Q: How does a nanobody get a grip on a surface where hydrophobic side chains lie among asparagines, exposed backbone and charged groups? It has to cover the greasy parts without leaving buried polar atoms short of partners. That is the problem on our target, the delta subunit of a bacterial 2-oxoglutarate ferredoxin oxidoreductase.

The target sequence is: MAKARGRIEVDIDRCKGCGICLNACPLDLLEMDPDTINVKGYQPMRIHSPEKCIGCTNCALMCPDVVITVERL

The starting nanobody is: DVQLVESGGGLVQAGGSLRLSCAASGFTSKRANMYWGRQAPGKGREWVSGILWDGSYTAYASSVKGRFTISRDNAKNTLYLQMNNLKPEDTALYYCARIDFYDDDSYYTVEEHWGQGTQVTVSS

Predicted complex (target, then binder):
């Protein structure tokens, strides 16, 4: 039986770094990107362990700026 | 045996209010975000609102923001949607949803659970 797999993409330039998606992820895979400031001066979100993503969509559904896209693989 | 059961729908005149409830039972996961969606006849599903598992943040579709309020009572395993200033375009089947994951020793599974829905009809 196969494990669930997913992938997320973040619209970095629209992310305002609110951090809500970090709490929405049940596997705690998301972090504020320590290496990036976007063009609007915000620290965007990134996924630190993308191989563990299961495609549950919780992060995208809760994002107030609607910047996360989720794909089931 | 998991179950989501919506109630509180009905017929209401424009400008009126309704409060929907969604009773959840049989779930073992404690960290589940919950959502309201709706589907009007002949249209696709529309996300309406979401609330984090601990209730610390709520989100709304732009079409309902300021009029609808999502809340949850984790002691009763119940999700609510307070709908004020209802409009005819709010007419739809309203359903609650829960997205769970489980980590078996060998597997992850993603389970999407949906209620059967409760009808809201707003007359002009």
């Amino acid at each position: 039986m196969a494990k669930a797999r997913g992938r997320i993409e973040v619209d970095i330039d629209r992310c305002k770094g609110c951090g809500i998606c970090l709490n929405a992820c049940p596997l705690d895979l998301l972090e504020m990107d320590p290496d990036t400031i976007n063009v609007k001066g915000y620290q965007p979100m990134r996924i630190h362990s993308p191989e563990k993503c299961i495609g549950c969509t919780n992060c995208a559904l809760m994002c107030p700026d609607v910047v996360i896209t989720v794909e089931r693989l | 045996d998991v179950q989501l059961v919506e109630s509180g729908g009905g017929l209401v005149q424009a400008g009126g209010s309704l409060r929907l409830s969604c009773a959840a039972s049989g779930f073992t996961s404690k960290r589940a975000n919950m959502y309201w969606g709706r589907q009007a006849p002949g249209k696709g599903r529309e996300w309406v609102s979401g609330i984090l598992w601990d209730g610390s943040y709520t989100a709304y579709a732009s079409s309902v923001k300021g009029r609808f309020t999502i809340s949850r009572d984790n002691a009763k395993n119940t999700l609510y949607l307070q709908m004020n200033n209802l409009k005819p375009e709010d007419t739809a089947l309203y359903y609650c949803a829960r997205i769970d994951f489980y980590d078996d020793d060998s597997y992850y599974t993603v389970e999407e659970h949906w209620g059967q829905g409760t009808q809201v009809t707003v007359s002009s």

A: Every structure and outcome here is a prediction about the interface, untested by experiment. Numbering runs sequentially along each chain and follows no antibody scheme. Each candidate is built on the current lead, the best design so far, and compared with it.

Q: The first candidate is Asn33Ser/Gly50Met/Trp53Thr. What do those binder residues do, and how does it fare?

A: Asn33 in CDR1 hydrogen-bonds to the target's Asn58 and the backbone of Ala24. In CDR2, Gly50 grazes target Met62, and Trp53 hydrogen-bonds to target Asn23. The candidate is strongly disfavored by the calculation, and no reliable pose emerges. Lost hydrogen bonds or crowding by methionine could be responsible, but the effects cannot be separated.

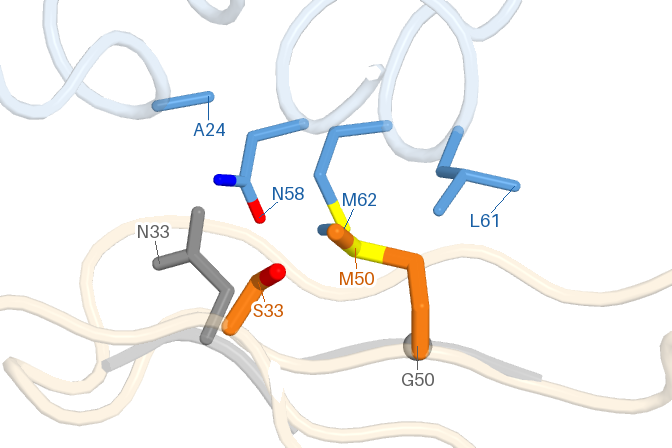
Asn33Ser and Gly50Met are overlaid on the earlier pose, with old side chains gray, new ones orange, and target Ala24, Asn58 and Met62 blue. Dashes in these pictures mark polar contacts in a single prediction; the description keeps to bonds found in a majority of the models.

Q: What about Tyr35Met/Tyr57Gly/Tyr108Met?

A: Tyr35 hydrogen-bonds to target Asn58 and rests against Leu61 and Met62, while Tyr57 covers target Ile20 and Met62. Tyr108 in CDR3 touches target Lys3 and Ile54 and pairs backbones with Ala4. This candidate is far less likely to bind, by the model. Its placement is uncertain, perhaps because removing three aromatic rings strips away too much packing surface.

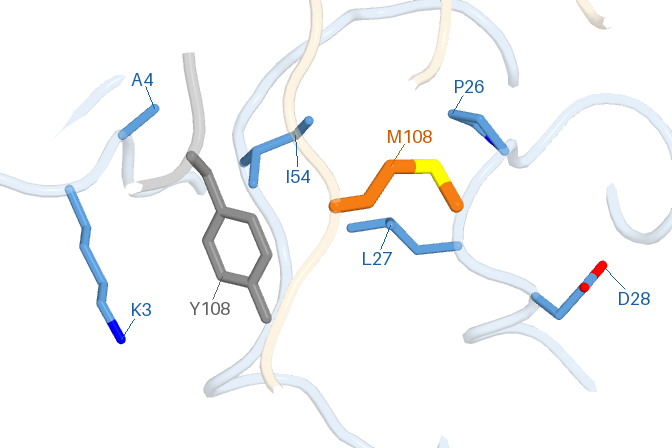
Tyr108Met is overlaid on the earlier pose near target Lys3, Ala4 and Ile54.

Q: And Val110Tyr alone?

A: Val110 in CDR3 sits against the target's Ile54, Cys56 and Arg72. The substitution is favored by the calculation and gives us a new lead. Tyrosine keeps those neighbors, adds Gly55, and hydrogen-bonds to the Gly55 backbone and to Arg72. A ring with a polar tip probably suits this mixed patch. Elsewhere, binder Arg31 gains contact with target Pro26 and binder Ala59 with target Met62, while Trp53 loses its bonds to target Asn23 and Tyr57 leaves Met62.

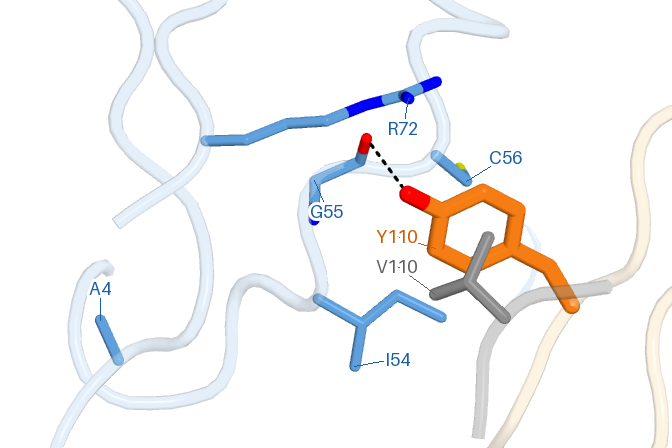
Val110Tyr is shown with target Ile54, Gly55, Cys56 and Arg72.

Q: What happens with Glu112Gln?

A: Glu112 in CDR3 forms a salt bridge with target Arg72. The candidate is predicted to bind more weakly, so glutamate stays. Glutamine only brushes target Cys56 and Thr57, and binder Tyr107 loses its hold on target Arg5. Since glutamine is about the same size, the missing charge is the likely cause.

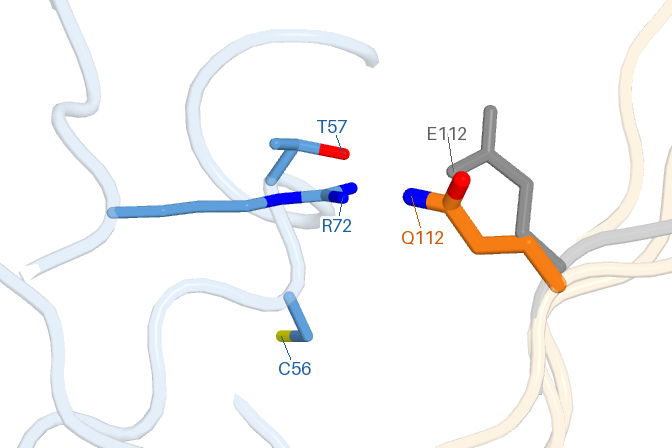
Glu112Gln is shown with target Cys56, Thr57 and Arg72.

Q: How does Tyr57Phe compare?

A: In the current lead, Tyr57 lies against target Ile20 and Asn23. The two designs are about level by the score, and the lead is unchanged. Phenylalanine keeps only the Asn23 contact, which suggests that the hydroxyl and the touch on Ile20 add little here.

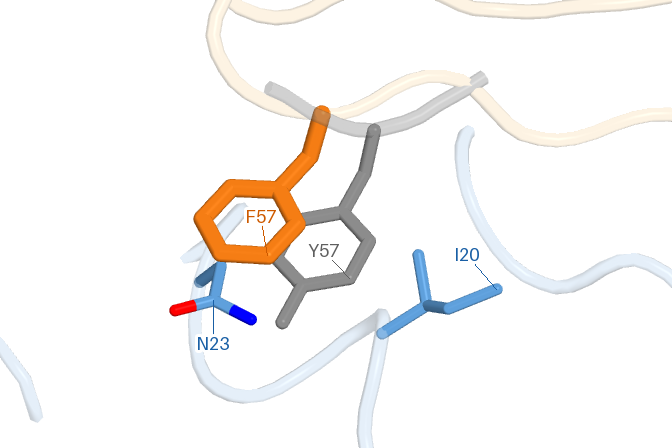
Tyr57Phe appears beside target Ile20 and Asn23.

Q: What comes of Ile51Leu/Ala59Phe/Tyr107Asp?

A: In CDR2, Ile51 hardly reaches target Met62, whereas Ala59 rests on it. Tyr107 in CDR3 lies along target Arg5 and hydrogen-bonds to it. The combination is far inferior by the score, with no dependable binding geometry. Phenylalanine may be too bulky for alanine's place, though either of the other substitutions could contribute.

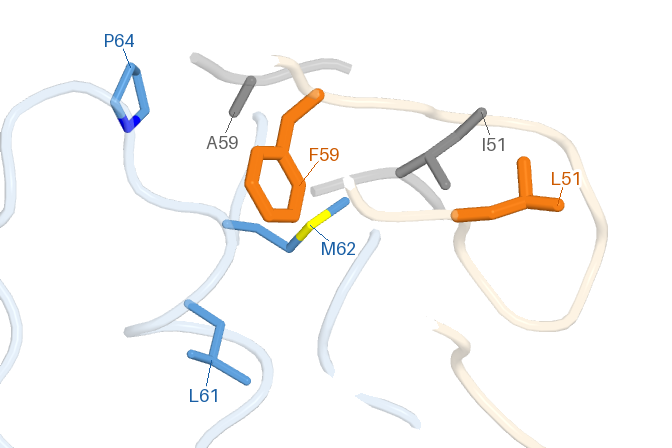
Ala59Phe and Ile51Leu appear with target Leu61, Met62 and Pro64.

Q: Suppose CDR3 takes Phe101Ile/Tyr108Ile/Tyr110Ile?

A: Phe101 covers target Pro26, Leu27 and Ile54. Tyr108 now touches target Leu27 and bonds through its backbone to Arg5, and Tyr110 spans target Ile54 to Cys56, plus Arg72. The candidate is less likely to bind, by the model. All three isoleucines find hydrophobic partners, including target Ile54, but the hydrogen bonds to Gly55 and Arg72 disappear. Hydrophobic contact alone seems not to replace what the rings collectively supply.

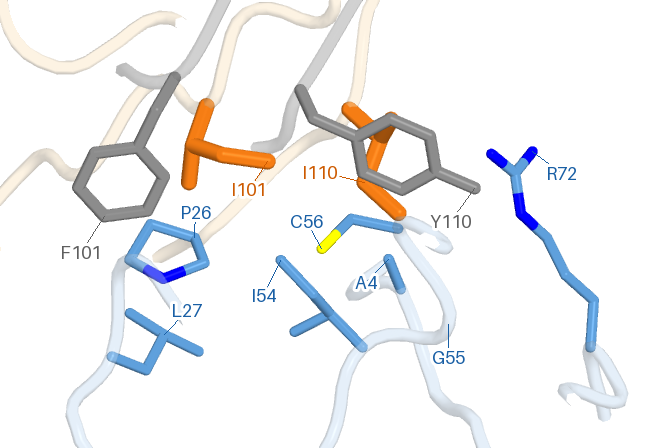
Tyr110Ile and Phe101Ile are shown with target Pro26, Leu27, Ile54, Cys56 and Arg72.

Q: What does the model make of Lys30Ser/Tyr57Phe/Tyr110Ala?

A: Lys30 in CDR1 has no consistent partner, Tyr57 touches target Ile20 and Asn23, and Tyr110 bonds to target Gly55 and Arg72. The calculation heavily disfavors this candidate and cannot place it with confidence. Tyr57Phe is neutral alone, so suspicion falls on the loss of Tyr110, although this candidate does not isolate it.

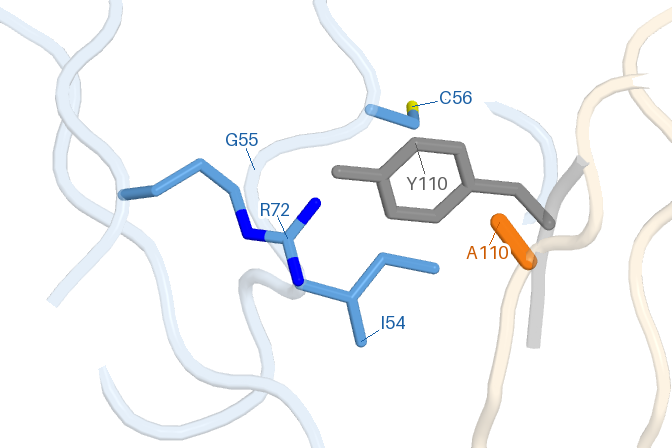
Tyr110Ala appears with target Ile54, Gly55, Cys56 and Arg72.

Q: And Asn33Gln/Ala59Met/Tyr107Arg?

A: Asn33 links the target's Ala24 backbone and Asn58, Ala59 meets target Met62, and Tyr107 holds target Arg5. Binding is predicted to be much weaker, and no pose is trustworthy. A longer amide might overshoot its partners, methionine might crowd the interface, and arginine might repel Arg5, but all of these are inferences.

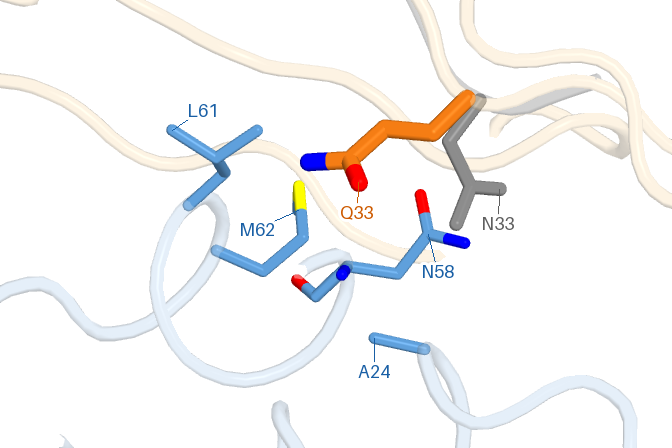
Asn33Gln is overlaid on the earlier pose near target Ala24 and Asn58.

Q: What about Arg31Lys, in CDR1?

A: Arg31 leans on target Pro26 and hydrogen-bonds to its backbone. The candidate is about as likely to bind, by the model, and arginine is retained. Lysine makes no lasting contact with the target, so the arginine's interactions appear to be dispensable.

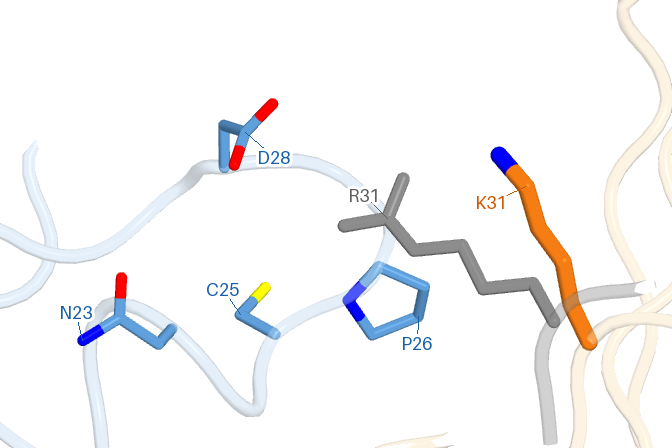
Arg31Lys is shown near target Asn23, Cys25, Pro26 and Asp28.

Q: How does Tyr57His fare?

A: Tyr57 still sits against target Ile20 and Asn23. Histidine is superior by the score and joins Tyr110 in the current lead. It touches only Asn23, just as phenylalanine does, so the contacts do not explain the gain. A smaller, more polar ring may simply be a better neighbor for that amide.

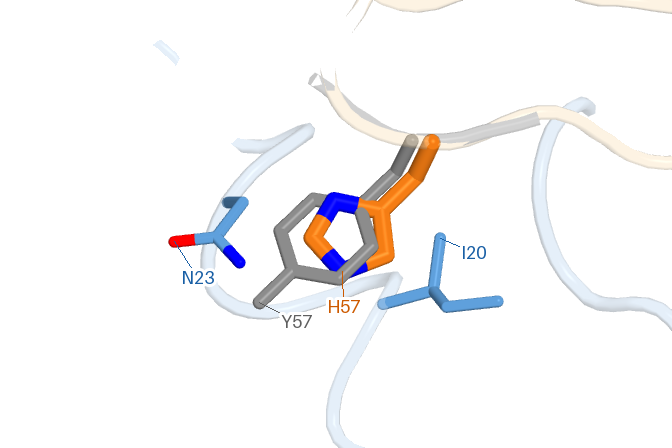
Tyr57His appears beside target Ile20 and Asn23.

Q: What does Tyr110Ala do by itself?

A: Tyr110 covers target Ile54, Gly55, Cys56 and Arg72, with hydrogen bonds to Arg72 and the Gly55 backbone. The candidate is predicted to bind more weakly and is set aside. Alanine reaches only Cys56. With no other substitution involved, this supports the idea that the tyrosine's reach and polar tip contribute to the interface.

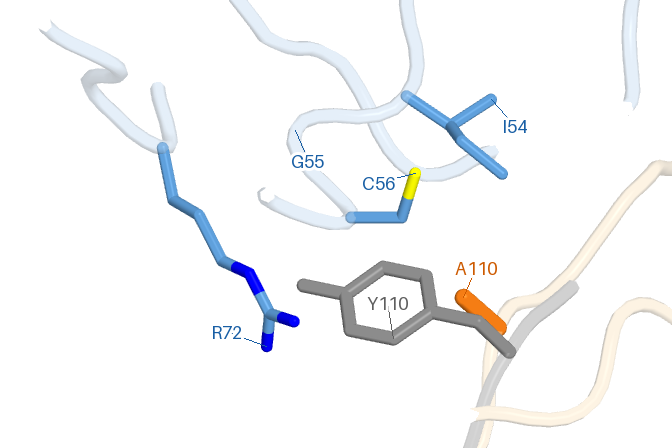
Tyr110Ala is shown against target Ile54, Gly55, Cys56 and Arg72.

Q: What about Leu52Thr/His57Thr/Thr109Asp?

A: Leu52 in CDR2 contacts target Asn23, Ala24 and Met62, and His57 also touches Asn23. Thr109 in CDR3 just skims target Ile54. The calculation favors this candidate, and all three substitutions are carried forward. Asp109 forms a salt bridge with target Arg5. Thr57 hydrogen-bonds to target Asn23 and packs against it and Ile20, which binder Ala59 now reaches too. Thr52 keeps only Asn23. The new polar pairings plausibly outweigh the lost leucine packing, but no single substitution can take the credit.

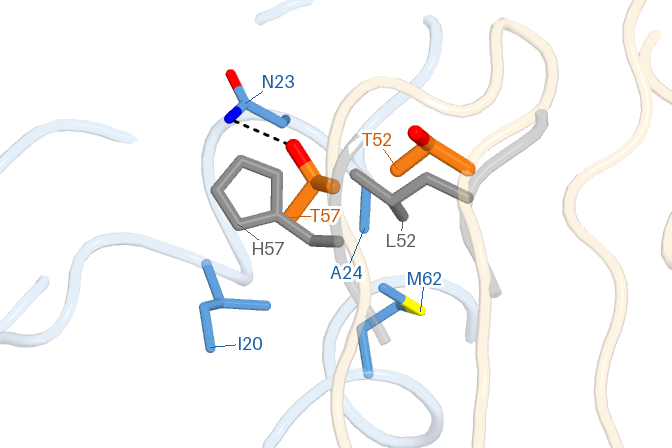
Leu52Thr and His57Thr appear with target Ile20, Asn23, Ala24 and Met62.

Q: And Arg31Tyr/Asp109Arg/Tyr110Pro?

A: Arg31 rests on target Pro26, Asp109 pairs with target Arg5, and Tyr110 occupies the patch around target Gly55. The result is far inferior by the score, without a credible pose. Arginine would put like charges together, while proline would remove the aromatic ring and constrain the CDR3 backbone. Either could matter, as could the tyrosine at 31.

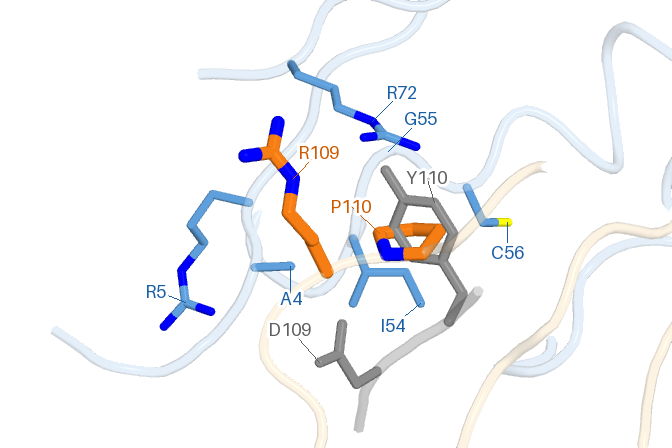
Tyr110Pro and Asp109Arg are shown with target Arg5, Ile54, Gly55 and Arg72.

Q: How does Tyr108Ile do alone?

A: Tyr108 lies against target Leu27 and Ile54, and its backbone hydrogen-bonds to Arg5. Predicted binding is essentially unchanged, so the current lead keeps tyrosine. Isoleucine preserves all of those contacts. Apparently a branched hydrophobic side chain can do this packing, and the backbone bond needs no ring.

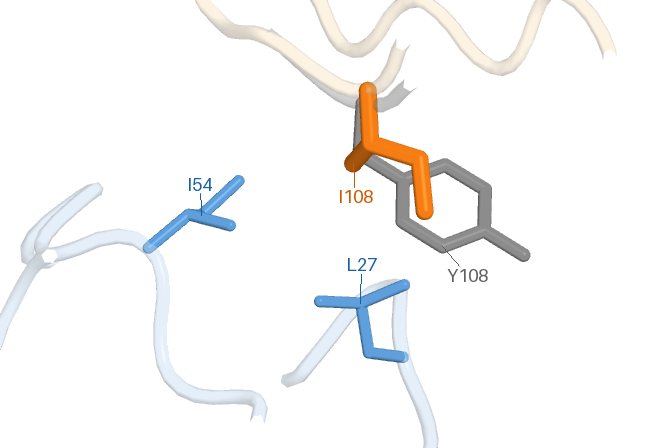
Tyr108Ile appears beside target Leu27 and Ile54.

Q: What happens with Phe101Ser?

A: Phe101 sits on the target's hydrophobic cluster of Pro26, Leu27 and Ile54. The candidate is much less likely to bind, by the model. Serine retains only Pro26, binder Ile99 loses target Cys56, and framework Trp47 loses target Pro64. Binder Arg31 gains a salt bridge with target Asp28, which does not make up the difference. A small polar side chain probably leaves the cluster poorly covered.

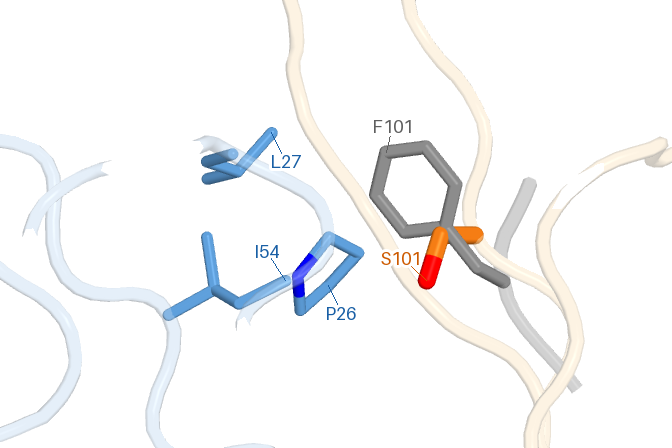
Phe101Ser is shown with target Pro26, Leu27 and Ile54.

Q: What comes of Thr52Val/Thr57Gly/Tyr110Ala?

A: Both threonines touch target Asn23, with Thr57 also hydrogen-bonding to it and reaching Ile20. Tyr110 bonds to target Gly55 and Arg72. This candidate is strongly disfavored by the calculation, and its position on the target is unresolved. Tyr110Ala is already costly alone, and thinning the CDR2 contacts as well may compound the loss.

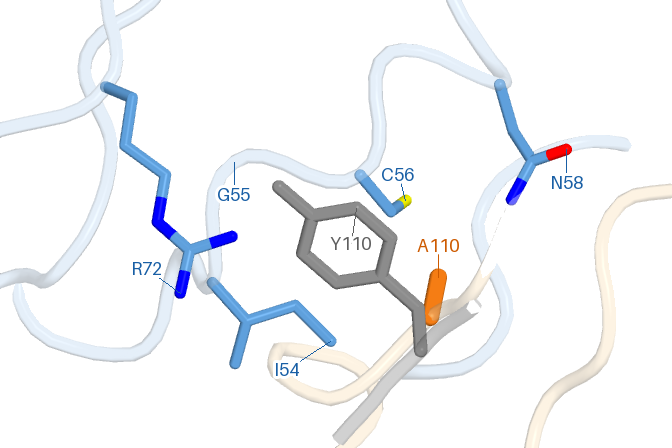
Tyr110Ala is overlaid on the earlier pose near target Ile54, Gly55, Cys56 and Arg72.

Q: And Tyr110Leu?

A: Tyr110 combines packing across target Ile54 to Cys56 with its bonds to Gly55 and Arg72. With leucine, the nanobody is predicted to bind far more weakly. Leucine keeps Ile54 and Cys56 but loses Gly55 and Arg72, and binder Trp47 gives up its bond to the target's Leu61 backbone and its contact with Pro64. Hydrophobic bulk seems insufficient here. The drop exceeds alanine's, though the two are judged against different leads.

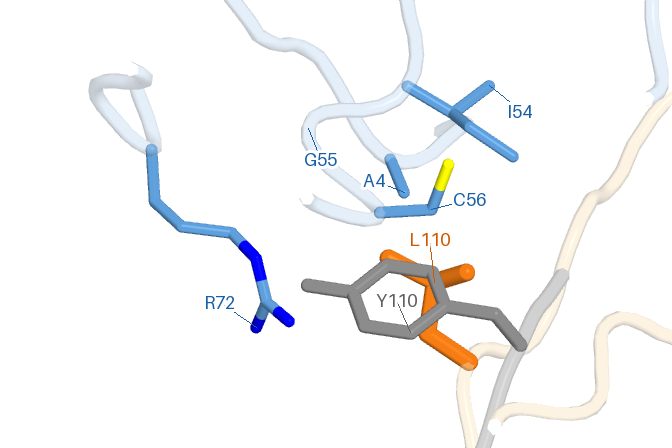
Tyr110Leu appears with target Ile54, Gly55, Cys56 and Arg72.

Q: What about Asn33Ser/Ile51Arg/Phe101Tyr?

A: Asn33 bonds to target Ala24 and Asn58, Ile51 lies at the fringe of target Met62, and Phe101 covers target Pro26, Leu27 and Ile54. By the score, the candidate is far inferior, and no convincing pose appears. Serine may fall short of its partners, arginine may disturb CDR2, or the added hydroxyl may sit badly on a hydrophobic patch. The cause remains open.

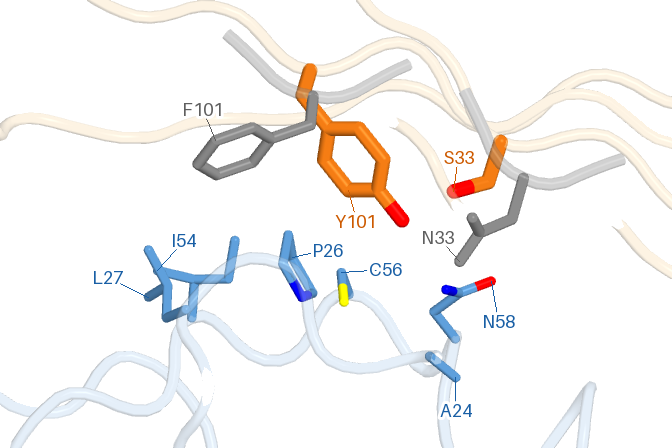
Phe101Tyr and Asn33Ser are shown with target Ala24, Pro26, Leu27, Ile54 and Asn58.

Q: Which design comes out best overall?

A: It is the one carrying Leu52Thr/Tyr57Thr/Thr109Asp/Val110Tyr. It is far superior to the start by the score, although its predicted interface is only moderately confident.

Its sequence is: DVQLVESGGGLVQAGGSLRLSCAASGFTSKRANMYWGRQAPGKGREWVSGITWDGSTTAYASSVKGRFTISRDNAKNTLYLQMNNLKPEDTALYYCARIDFYDDDSYYDYEEHWGQGTQVTVSS

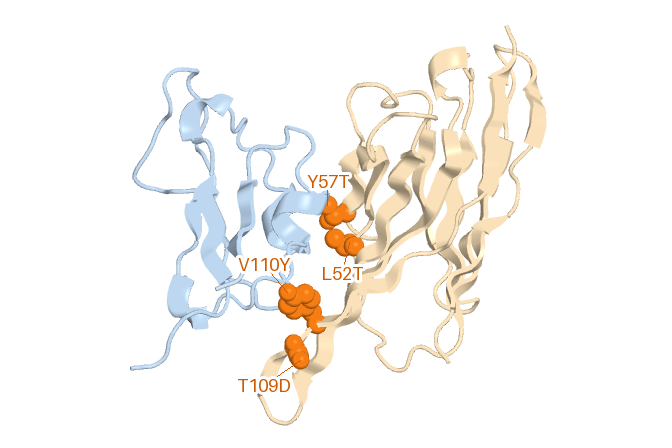
The final complex shows the target in pale blue and the binder in pale orange, with side chains that differ from the start as orange spheres.

Q: So what does this target want from a binder?

A: The predictions most clearly favor three CDR3 residues: tyrosine at 110 to pack and hydrogen-bond around target Gly55 and Arg72, phenylalanine at 101 to cover target Pro26, Leu27 and Ile54, and glutamate at 112 facing target Arg72. As a group, they also favor aspartate at 109 opposite target Arg5 and small, polar threonines at 52 and 57 beside target Asn23.

Binder Asn33, Tyr35, Trp47, Ala59 and Ile99 line the target's surface from Asn58 to Pro64, though none is tested alone. Position 31 tolerates lysine, and 108 tolerates isoleucine. The predictions argue against aliphatic side chains at 110, a small polar one at 101, and neutralizing 112. Less certainly, since the evidence comes from combined substitutions, they also discourage resizing Asn33, enlarging Gly50 or Ala59, and placing positive charge near target Arg5.